# Reading a Proline-Rich Loop: A Minibinder Against a DUF4157 Domain

The target is a DUF4157 domain-containing protein from an Acidobacteriota bacterium, and the binder is a 74-residue minibinder. The site poses a mixed chemical problem. A nonpolar loop, rich in proline and leucine, offers greasy surface and exposed backbone but few side chains that can hydrogen bond. Beside it, a helix presents acidic and basic groups that call for charged partners. A binder must satisfy both at once.

Target sequence: MLRVFCRTAALCLAAVGIASPASAQPRHARSPAAAWTGANVVRVYVEDETAPPELAVPPIPSNLALVPEYRDRVISMLGASPTFRRQCARIANARHLSVSVAFGGSPGITGDPASTRIVFKPDGTIQADVRIAPLADLDELVAHEFEHILEQLDGVDLAAMARRADTGVRAIEGGERFETARAIAAGRQVAQEVRRARRRGGA

Starting binder sequence: MSKLKKKVKDFPDYDPKLSYDQNLYLYLPRSGNLKDIVDDLDADDIEELKKFYEKYRDNLLDSMAEFFDKYFGK

Predicted structure:
Amino acid sequence: MLRVFCRTAALCLAAVGIASPASAQPRHARSPAAAWTGANVVRVYVEDETAPPELAVPPIPSNLALVPEYRDRVISMLGASPTFRRQCARIANARHLSVSVAFGGSPGITGDPASTRIVFKPDGTIQADVRIAPLADLDELVAHEFEHILEQLDGVDLAAMARRADTGVRAIEGGERFETARAIAAGRQVAQEVRRARRRGGA
Amino acid sequence: MSKLKKKVKDFPDYDPKLSYDQNLYLYLPRSGNLKDIVDDLDADDIEELKKFYEKYRDNLLDSMAEFFDKYFGK
């Protein structure tokens, strides 16, 4: 099993602090919880209202651009993984966010098989560019990088957390990039969920 | 140089920063019908594709995995 060390792009740090105040707590990012959790108290909606449609595959978020070759795998991941569906729902509901996923390698210090560069533009939009090396584990790595996007949507100050012990955030390349326990766990969980669904659906 | 290696190296999106196997991974889904590609290859190139498939099957894109599963009798 190849354990992949994924790193956030260096520019992610410079942009994180600027965007957090400007986009802090947008009401609709929290308001989908009202639509999603309009019966937010009832356990029933976990099984009744919010249960995934039987046999339906959720659509790819409209703000997610994929190289054509990844499209079928992302559809498969959406069908197989509740965790990945949750990640994509968060992305789809972030109206100021655009995400691209494309081939690429990071020829940096470790040759990381995946990376995400997040840019906070002057007009208040966010562009996240995810790069995944050919032959890498798409299920784990795409989910890993998407969790870094969610960290930024949540306003997580990675630089501040990396300076504190036991936060699960590690600064890399002199503080230009970060790796998080949160992203590692999400990537592993999605990969496991996809693997389980693949076994149930047959080979 | 084998015909397969020439096709990969002449591929418009060839990236010299990537390994040969990584470029082959990109070439196969982008260069048209996989059946047409394999039908144009000799036995030595087919054996090279089989080794590639056996080594990387779990990481292949779904369309490639499905094609090669059928082609190699899996």

On the target, the loop centers on P134 and L135, with F103, G104 and P107 nearby; the helix contributes E69, Y70 and R73. In the starting design, the binder's L18, Q22, Y25 and L26 cover P134, while F52, Y56 and N59 meet L135. The side chains of Q22 and N59 also hydrogen bond to the loop's backbone. R30 pairs with E69, and D62 with R73. Structures and outcomes alike are computed by a prediction model, not measured.

All substitutions below are in the binder. Each design is compared with the running best, which at first is the starting design.

## 1. L18F + L26Y

L18, in a loop, lies against the target's P134. L26, on a helix, touches F103 and P134. Both become aromatic here.

The pair scores below the running best, which stays unchanged. F18 reaches G104, A133 and P134, but Y26 keeps only F103. The binder also shifts, and F52 and N59 lose their contacts with L135, including N59's hydrogen bond. That lost contact may explain the result, though the two substitutions cannot be separated here.

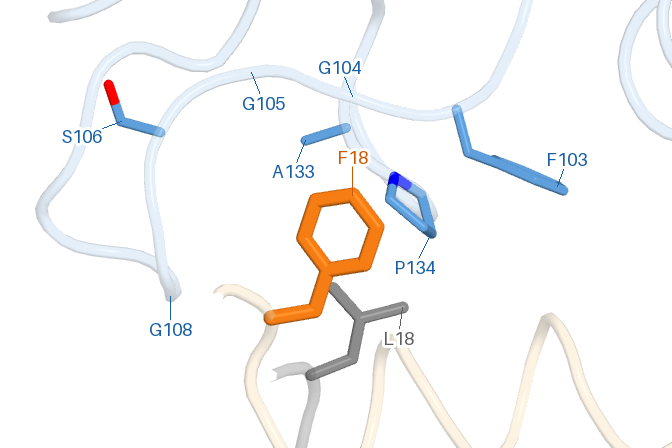
Close-up of L18F, with the old side chain in gray, the new one in orange and target residues including G104 and P134 in blue. The close-ups each come from a single predicted structure, whose polar contacts are dashed; a bond that most other predictions lack is treated as absent in the text.

## 2. Q22V + D62E

Q22 sits on a helix against P134, its side chain hydrogen bonded to that residue's backbone. D62 forms a salt bridge with the target's R73. Valine replaces the first, glutamate the second.

This design is inferior by a wide margin and is not kept. The model cannot place the new side chains reliably, so their contacts are unreadable. Valine cannot make glutamine's side-chain hydrogen bond, a likely cost, but D62E may contribute too.

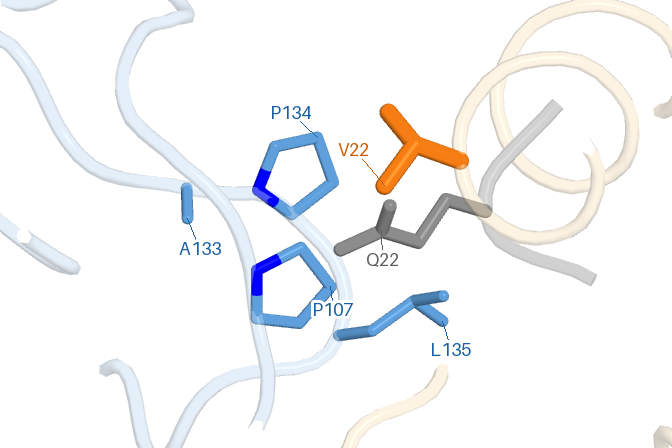
Close-up of Q22V near the target's P107, P134 and L135.

## 3. P29Y + Y56W

P29 begins the stretch of helix facing the target's E69, and Y56, on another helix, rests on L135. Both positions receive large aromatic residues.

The change is predicted to be neutral, and the running best stays. Y29 still meets E69 and W56 still meets L135. Swapping one aromatic ring for another at 56 probably preserves the nonpolar contact, although offsetting effects from the two positions cannot be excluded.

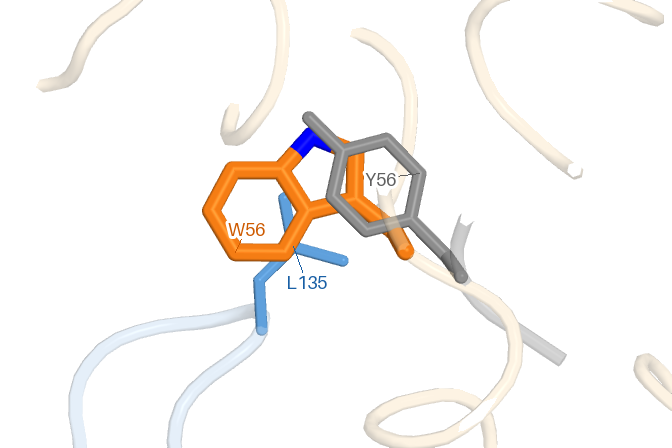
Close-up of Y56W beside the target's L135.

## 4. Y25F

Y25 lies on the helix that crosses the loop, touching P134 and L135. Phenylalanine keeps the ring and removes the hydroxyl.

By the score, the substitution is inferior, and it is set aside. Yet F25 holds both contacts and adds F103, so the contacts do not explain the loss.

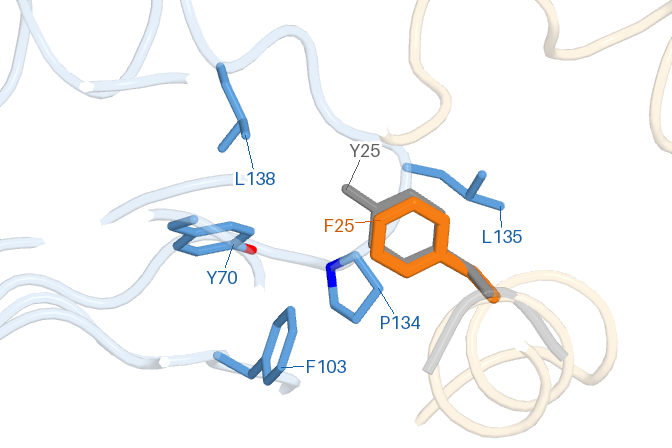
Close-up of Y25F with the target's Y70, F103, P134 and L135.

## 5. K17S

K17 is a loop residue with no steady contact to the target. Serine is shorter and uncharged.

The score barely registers the difference: the substitution is predicted to be neutral and is not carried forward. S17 also lacks a steady contact. Elsewhere, R30 loses its touch on F103, with no evident penalty. A side chain with no partner probably has little to lose.

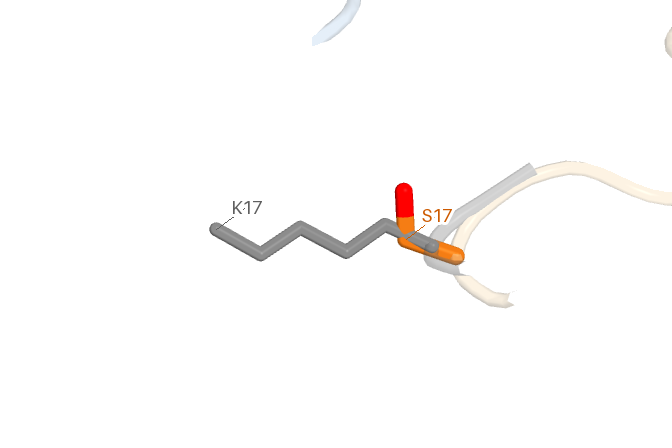
Close-up of K17S, where no target residue is close enough to be drawn.

## 6. Y56I

Y56 again, resting on the target's L135, is now replaced by isoleucine, which is nonpolar but has no ring.

The design scores far below the running best and is dropped. The predicted placement is too uncertain to read new contacts. Since tryptophan was tolerated here alongside P29Y, the loss of an aromatic ring is a plausible cause.

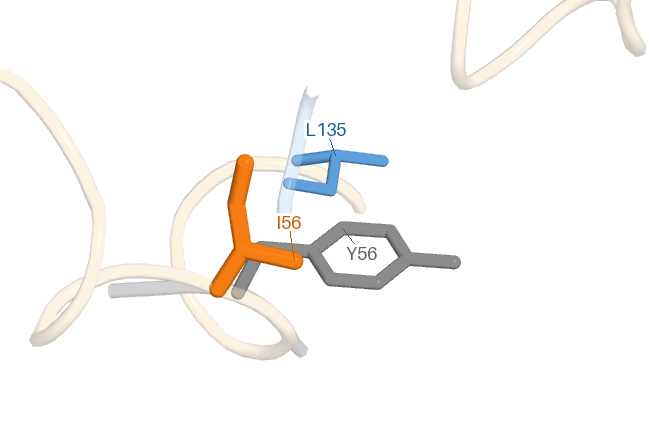
Close-up of Y56I, laid onto the earlier design's pose, with the target's L135.

## 7. L18F

L18 touches P134 in the running best. Here the phenylalanine seen earlier beside L26Y is tested alone.

This time L18F is predicted to be beneficial, and it becomes part of the running best. F18 meets F103, G104 and P134, and its larger aromatic surface probably suits this nonpolar patch. The comparison also implies that adding L26Y to L18F was what hurt the first design.

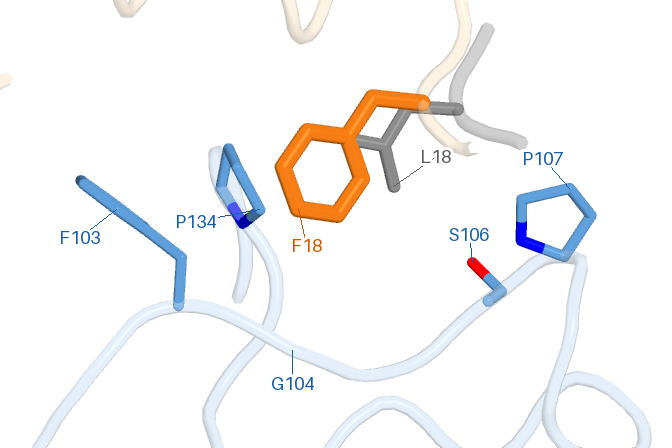
Close-up of L18F with the target's F103, G104, P107 and P134.

## 8. K17S + Y56H

K17 now just grazes the target's P107, while Y56 still rests on L135. Serine and histidine take their places.

The design is superior by the score, and both substitutions are carried forward. S17 comes only marginally near S106, and H56 keeps its contact with L135. Histidine retains an aromatic ring, in line with the earlier results at 56. K17S was neutral alone in the starting design, which hints at Y56H as the source of the gain, but the pair was not split in this background.

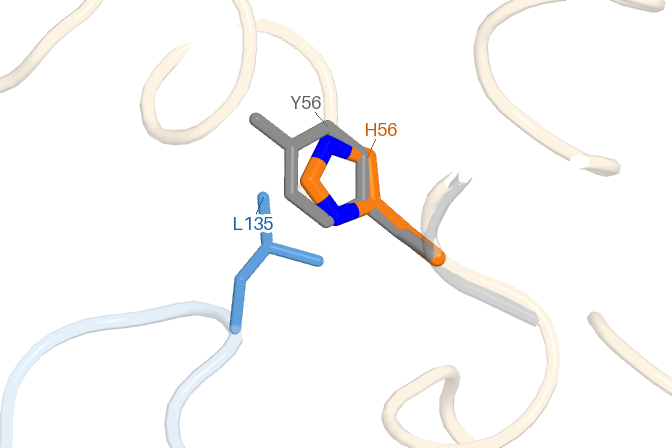
Close-up of Y56H beside the target's L135.

## 9. D21K + P29D

D21, on the helix, lies at the margin of L135, and P29 only skirts E69. One substitution turns an acid into a base; the other introduces a new acid.

Predicted to be strongly deleterious, the pair is rejected. K21 gains contact with L135, but D29 places a negative charge close to the target's negative E69. Repulsion between them is a likely cause, though D21K may share the blame.

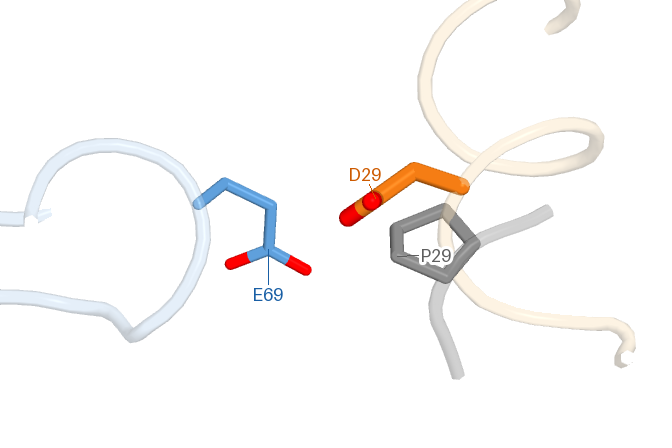
Close-up of P29D facing the target's E69.

## 10. L26I

L26 touches F103 and P134. Isoleucine has the same size and polarity but branches closer to the backbone.

The substitution scores above the running best and is carried forward. I26 touches the same two target residues, so the listed contacts do not reveal the source of the gain. A better fit of the branched shape is possible, but unproven.

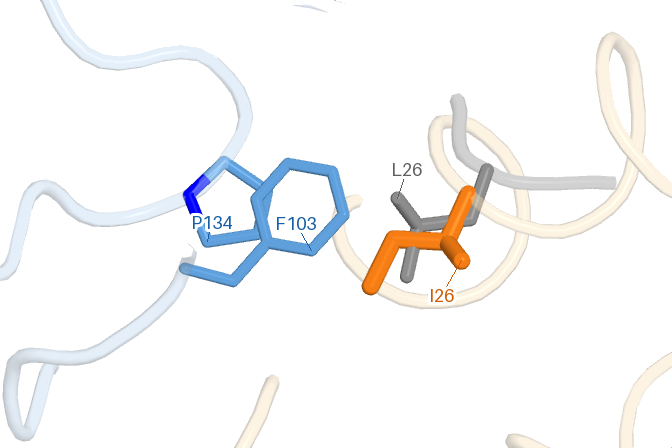
Close-up of L26I with the target's F103 and P134.

## 11. Y25F

Y25 now touches Y70, F103, P134 and L135. The hydroxyl is removed again, this time in the improved background.

The substitution is predicted to be neutral, and tyrosine stays. F25 gives up Y70 but holds the other three contacts. The nonpolar ring probably does most of the work here, while the earlier, poorer result leaves the hydroxyl's value unsettled.

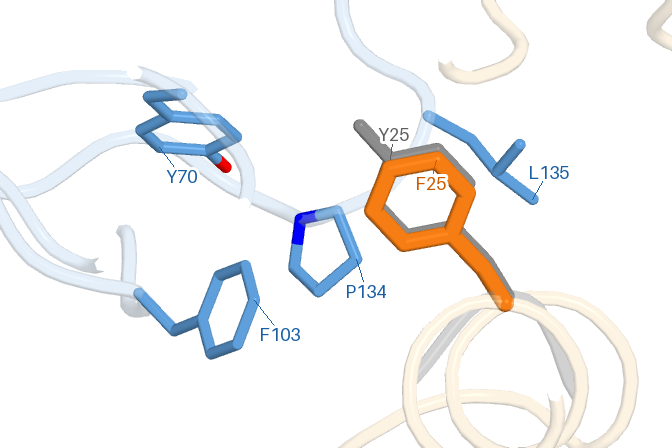
Close-up of Y25F with the target's Y70, F103, P134 and L135.

## 12. S19T

S19, in the loop after F18, comes only marginally near P107. Threonine adds one methyl group.

Nothing much changes: the design is neutral by the score, and S19 is retained. T19 has no steady contact with the target. Such a small change at the interface's edge probably has little to act on.

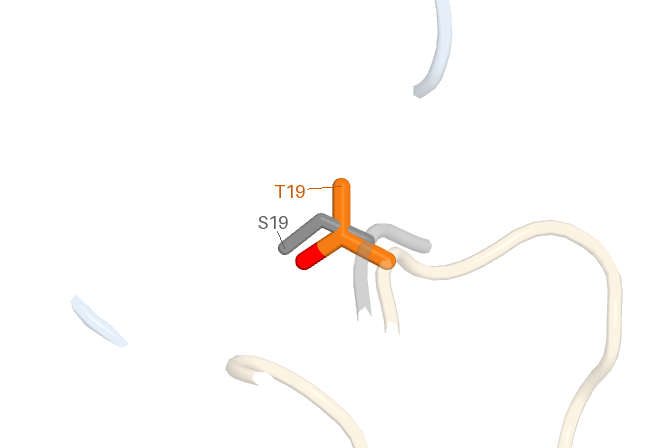
Close-up of S19T, where no target residue is close enough to be drawn.

## 13. L60F

L60 sits in a loop at the fringe of R73 and L135. Phenylalanine is bulkier.

This substitution is predicted to be highly deleterious and is discarded. Oddly, contacts are gained: the backbones of F60 and D58 each hydrogen bond to R73, and P29 meets E69. These contacts do not explain the loss; the added bulk may be poorly accommodated.

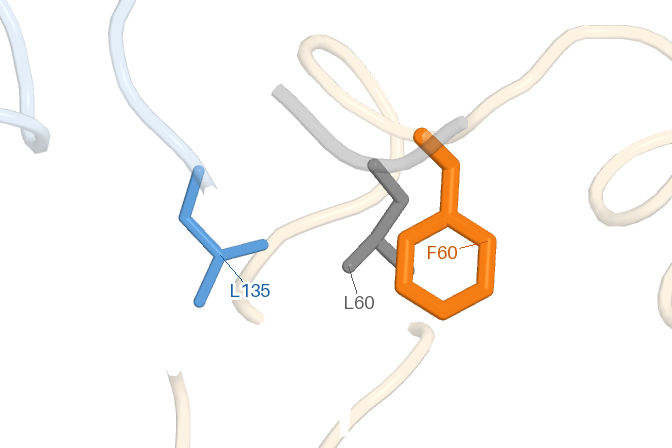
Close-up of L60F near the target's L135.

## 14. Q22F

Q22 touches P107 and P134, and its side chain hydrogen bonds to the backbone of P134. Phenylalanine offers more nonpolar surface but no hydrogen-bonding group in its side chain.

The design falls far below the running best, so glutamine remains. The new side chain has no reliable predicted placement. Losing the polar group is a likely reason, consistent with the poor result when Q22V was paired with D62E.

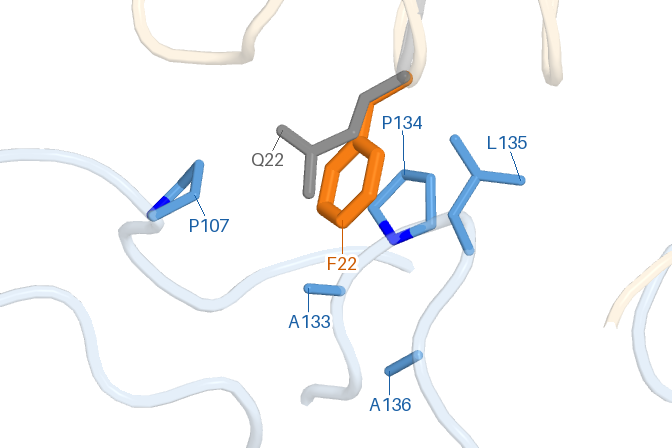
Close-up of Q22F, laid onto the earlier design's pose, with the target's P107, P134 and L135.

## 15. P29V + D62H

P29 skirts E69, and D62 holds its salt bridge with R73. Valine and histidine replace them.

The pair scores below the running best and is not adopted. V29 settles against E69 and R30 gains F103, but H62 has no steady contact with the target. Loss of the negative charge that paired with R73 is the likelier cause, although P29V was not tested alone.

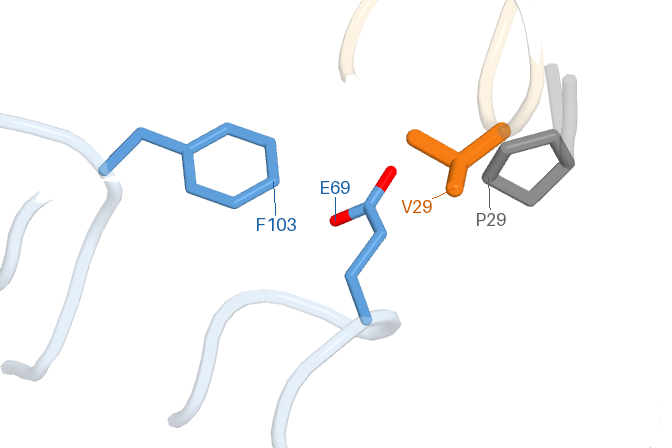
Close-up of P29V with the target's E69 and F103.

## 16. Y25E

Y25 spans Y70, F103, P134 and L135. Glutamate replaces its ring with a charged chain.

The substitution is inferior by the score, and tyrosine stays. E25 keeps P134 and L135, and its side chain hydrogen bonds to the backbone of L135, but it loses Y70 and F103. L61 picks up Y70. A charged group probably suits this largely nonpolar patch less well than a ring.

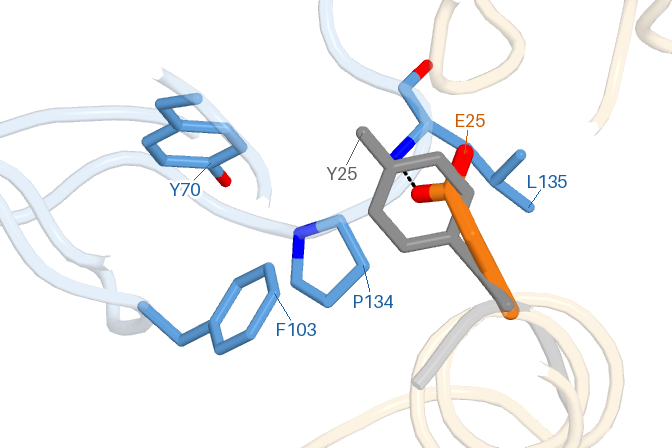
Close-up of Y25E with the target's Y70, F103, P134 and L135.

## 17. R30K

R30, on the helix, both lies against E69 and forms a salt bridge with it. Lysine keeps the positive charge in a smaller head group.

Despite that conserved charge, the design scores far below the running best, and arginine is kept. K30 retains the salt bridge but not the broader contact with E69. Charge alone therefore appears insufficient; arginine's larger head group probably matters.

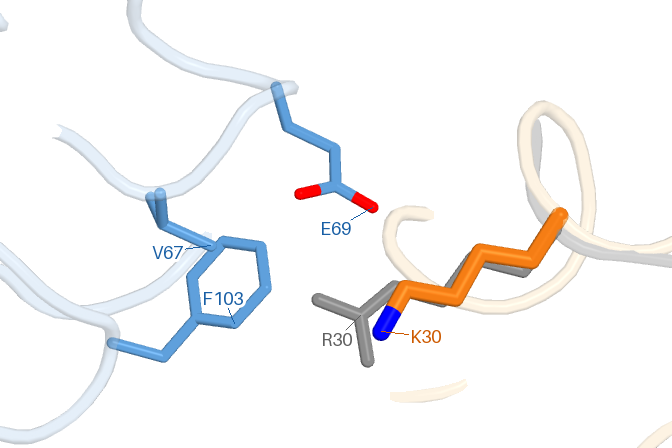
Close-up of R30K with the target's V67, E69 and F103.

## 18. Q22M + N59Y

Q22 contacts P107 and P134, and N59 rests on L135; the side chain of each hydrogen bonds to the loop's backbone. Methionine and tyrosine replace them.

The pair is predicted to be severely deleterious, leaving the running best intact. Neither new side chain can be placed with confidence. Methionine cannot replace glutamine's hydrogen bond, and tyrosine is much bulkier than asparagine, but their shares cannot be told apart.

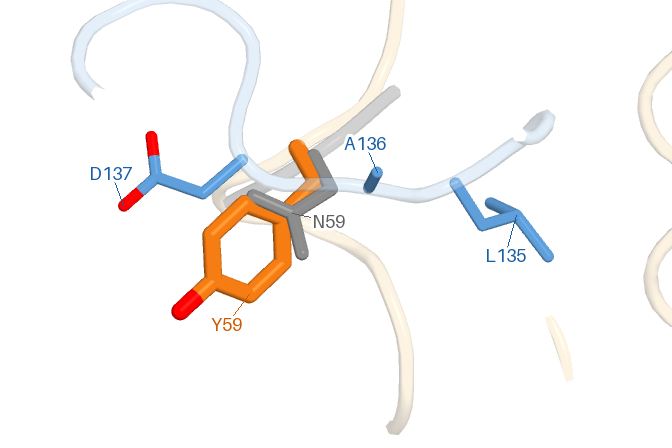
Close-up of N59Y, laid onto the earlier design's pose, with the target's L135, A136 and D137.

## The best design

The overall best carries K17S, L18F, L26I and Y56H. It scores far above the starting design, and its interface is predicted with confidence, though whether it binds in reality is unknown.

Final binder sequence: MSKLKKKVKDFPDYDPSFSYDQNLYIYLPRSGNLKDIVDDLDADDIEELKKFYEKHRDNLLDSMAEFFDKYFGK

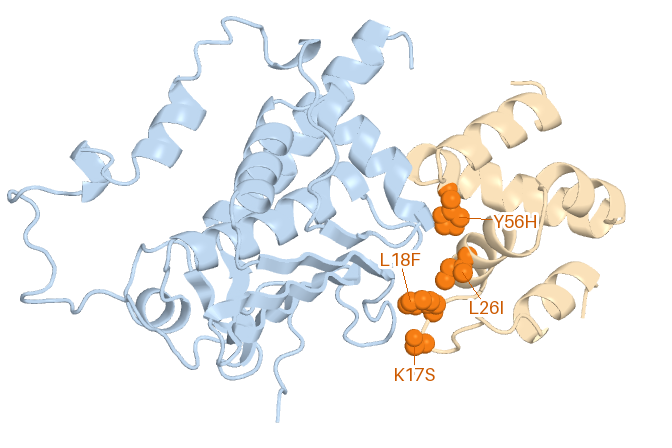
The whole final complex, with the target in pale blue, the binder in pale orange and the changed side chains as orange spheres.

## What this target wants from a binder

The predictions favor nonpolar side chains over the target's F103 and P134: phenylalanine at 18 and isoleucine at 26, where tyrosine is best avoided. Position 25 favors a large aromatic residue. Tyrosine is the safe choice, phenylalanine ranges from neutral to inferior, and glutamate is inferior.

Against L135, position 56 favors a ring. Histidine is in the best design, although its gain came together with K17S, and isoleucine is strongly disfavored.

The loop's backbone also needs polar partners. Q22 should stay: phenylalanine alone is strongly deleterious, and valine and methionine fared no better in pairs. N59 probably deserves the same care, but it was changed only alongside Q22.

At the charged helix, arginine at 30 is clearly favored over lysine opposite E69. An acid at 62 suits R73, and aspartate is the safest choice, though its replacements were tested only in pairs. Avoid an acid at 29, near E69, with the caution that D21K accompanied that test. Avoid phenylalanine at 60 as well, even though the contacts do not show why. Positions 17 and 19, at the edge, appear more forgiving.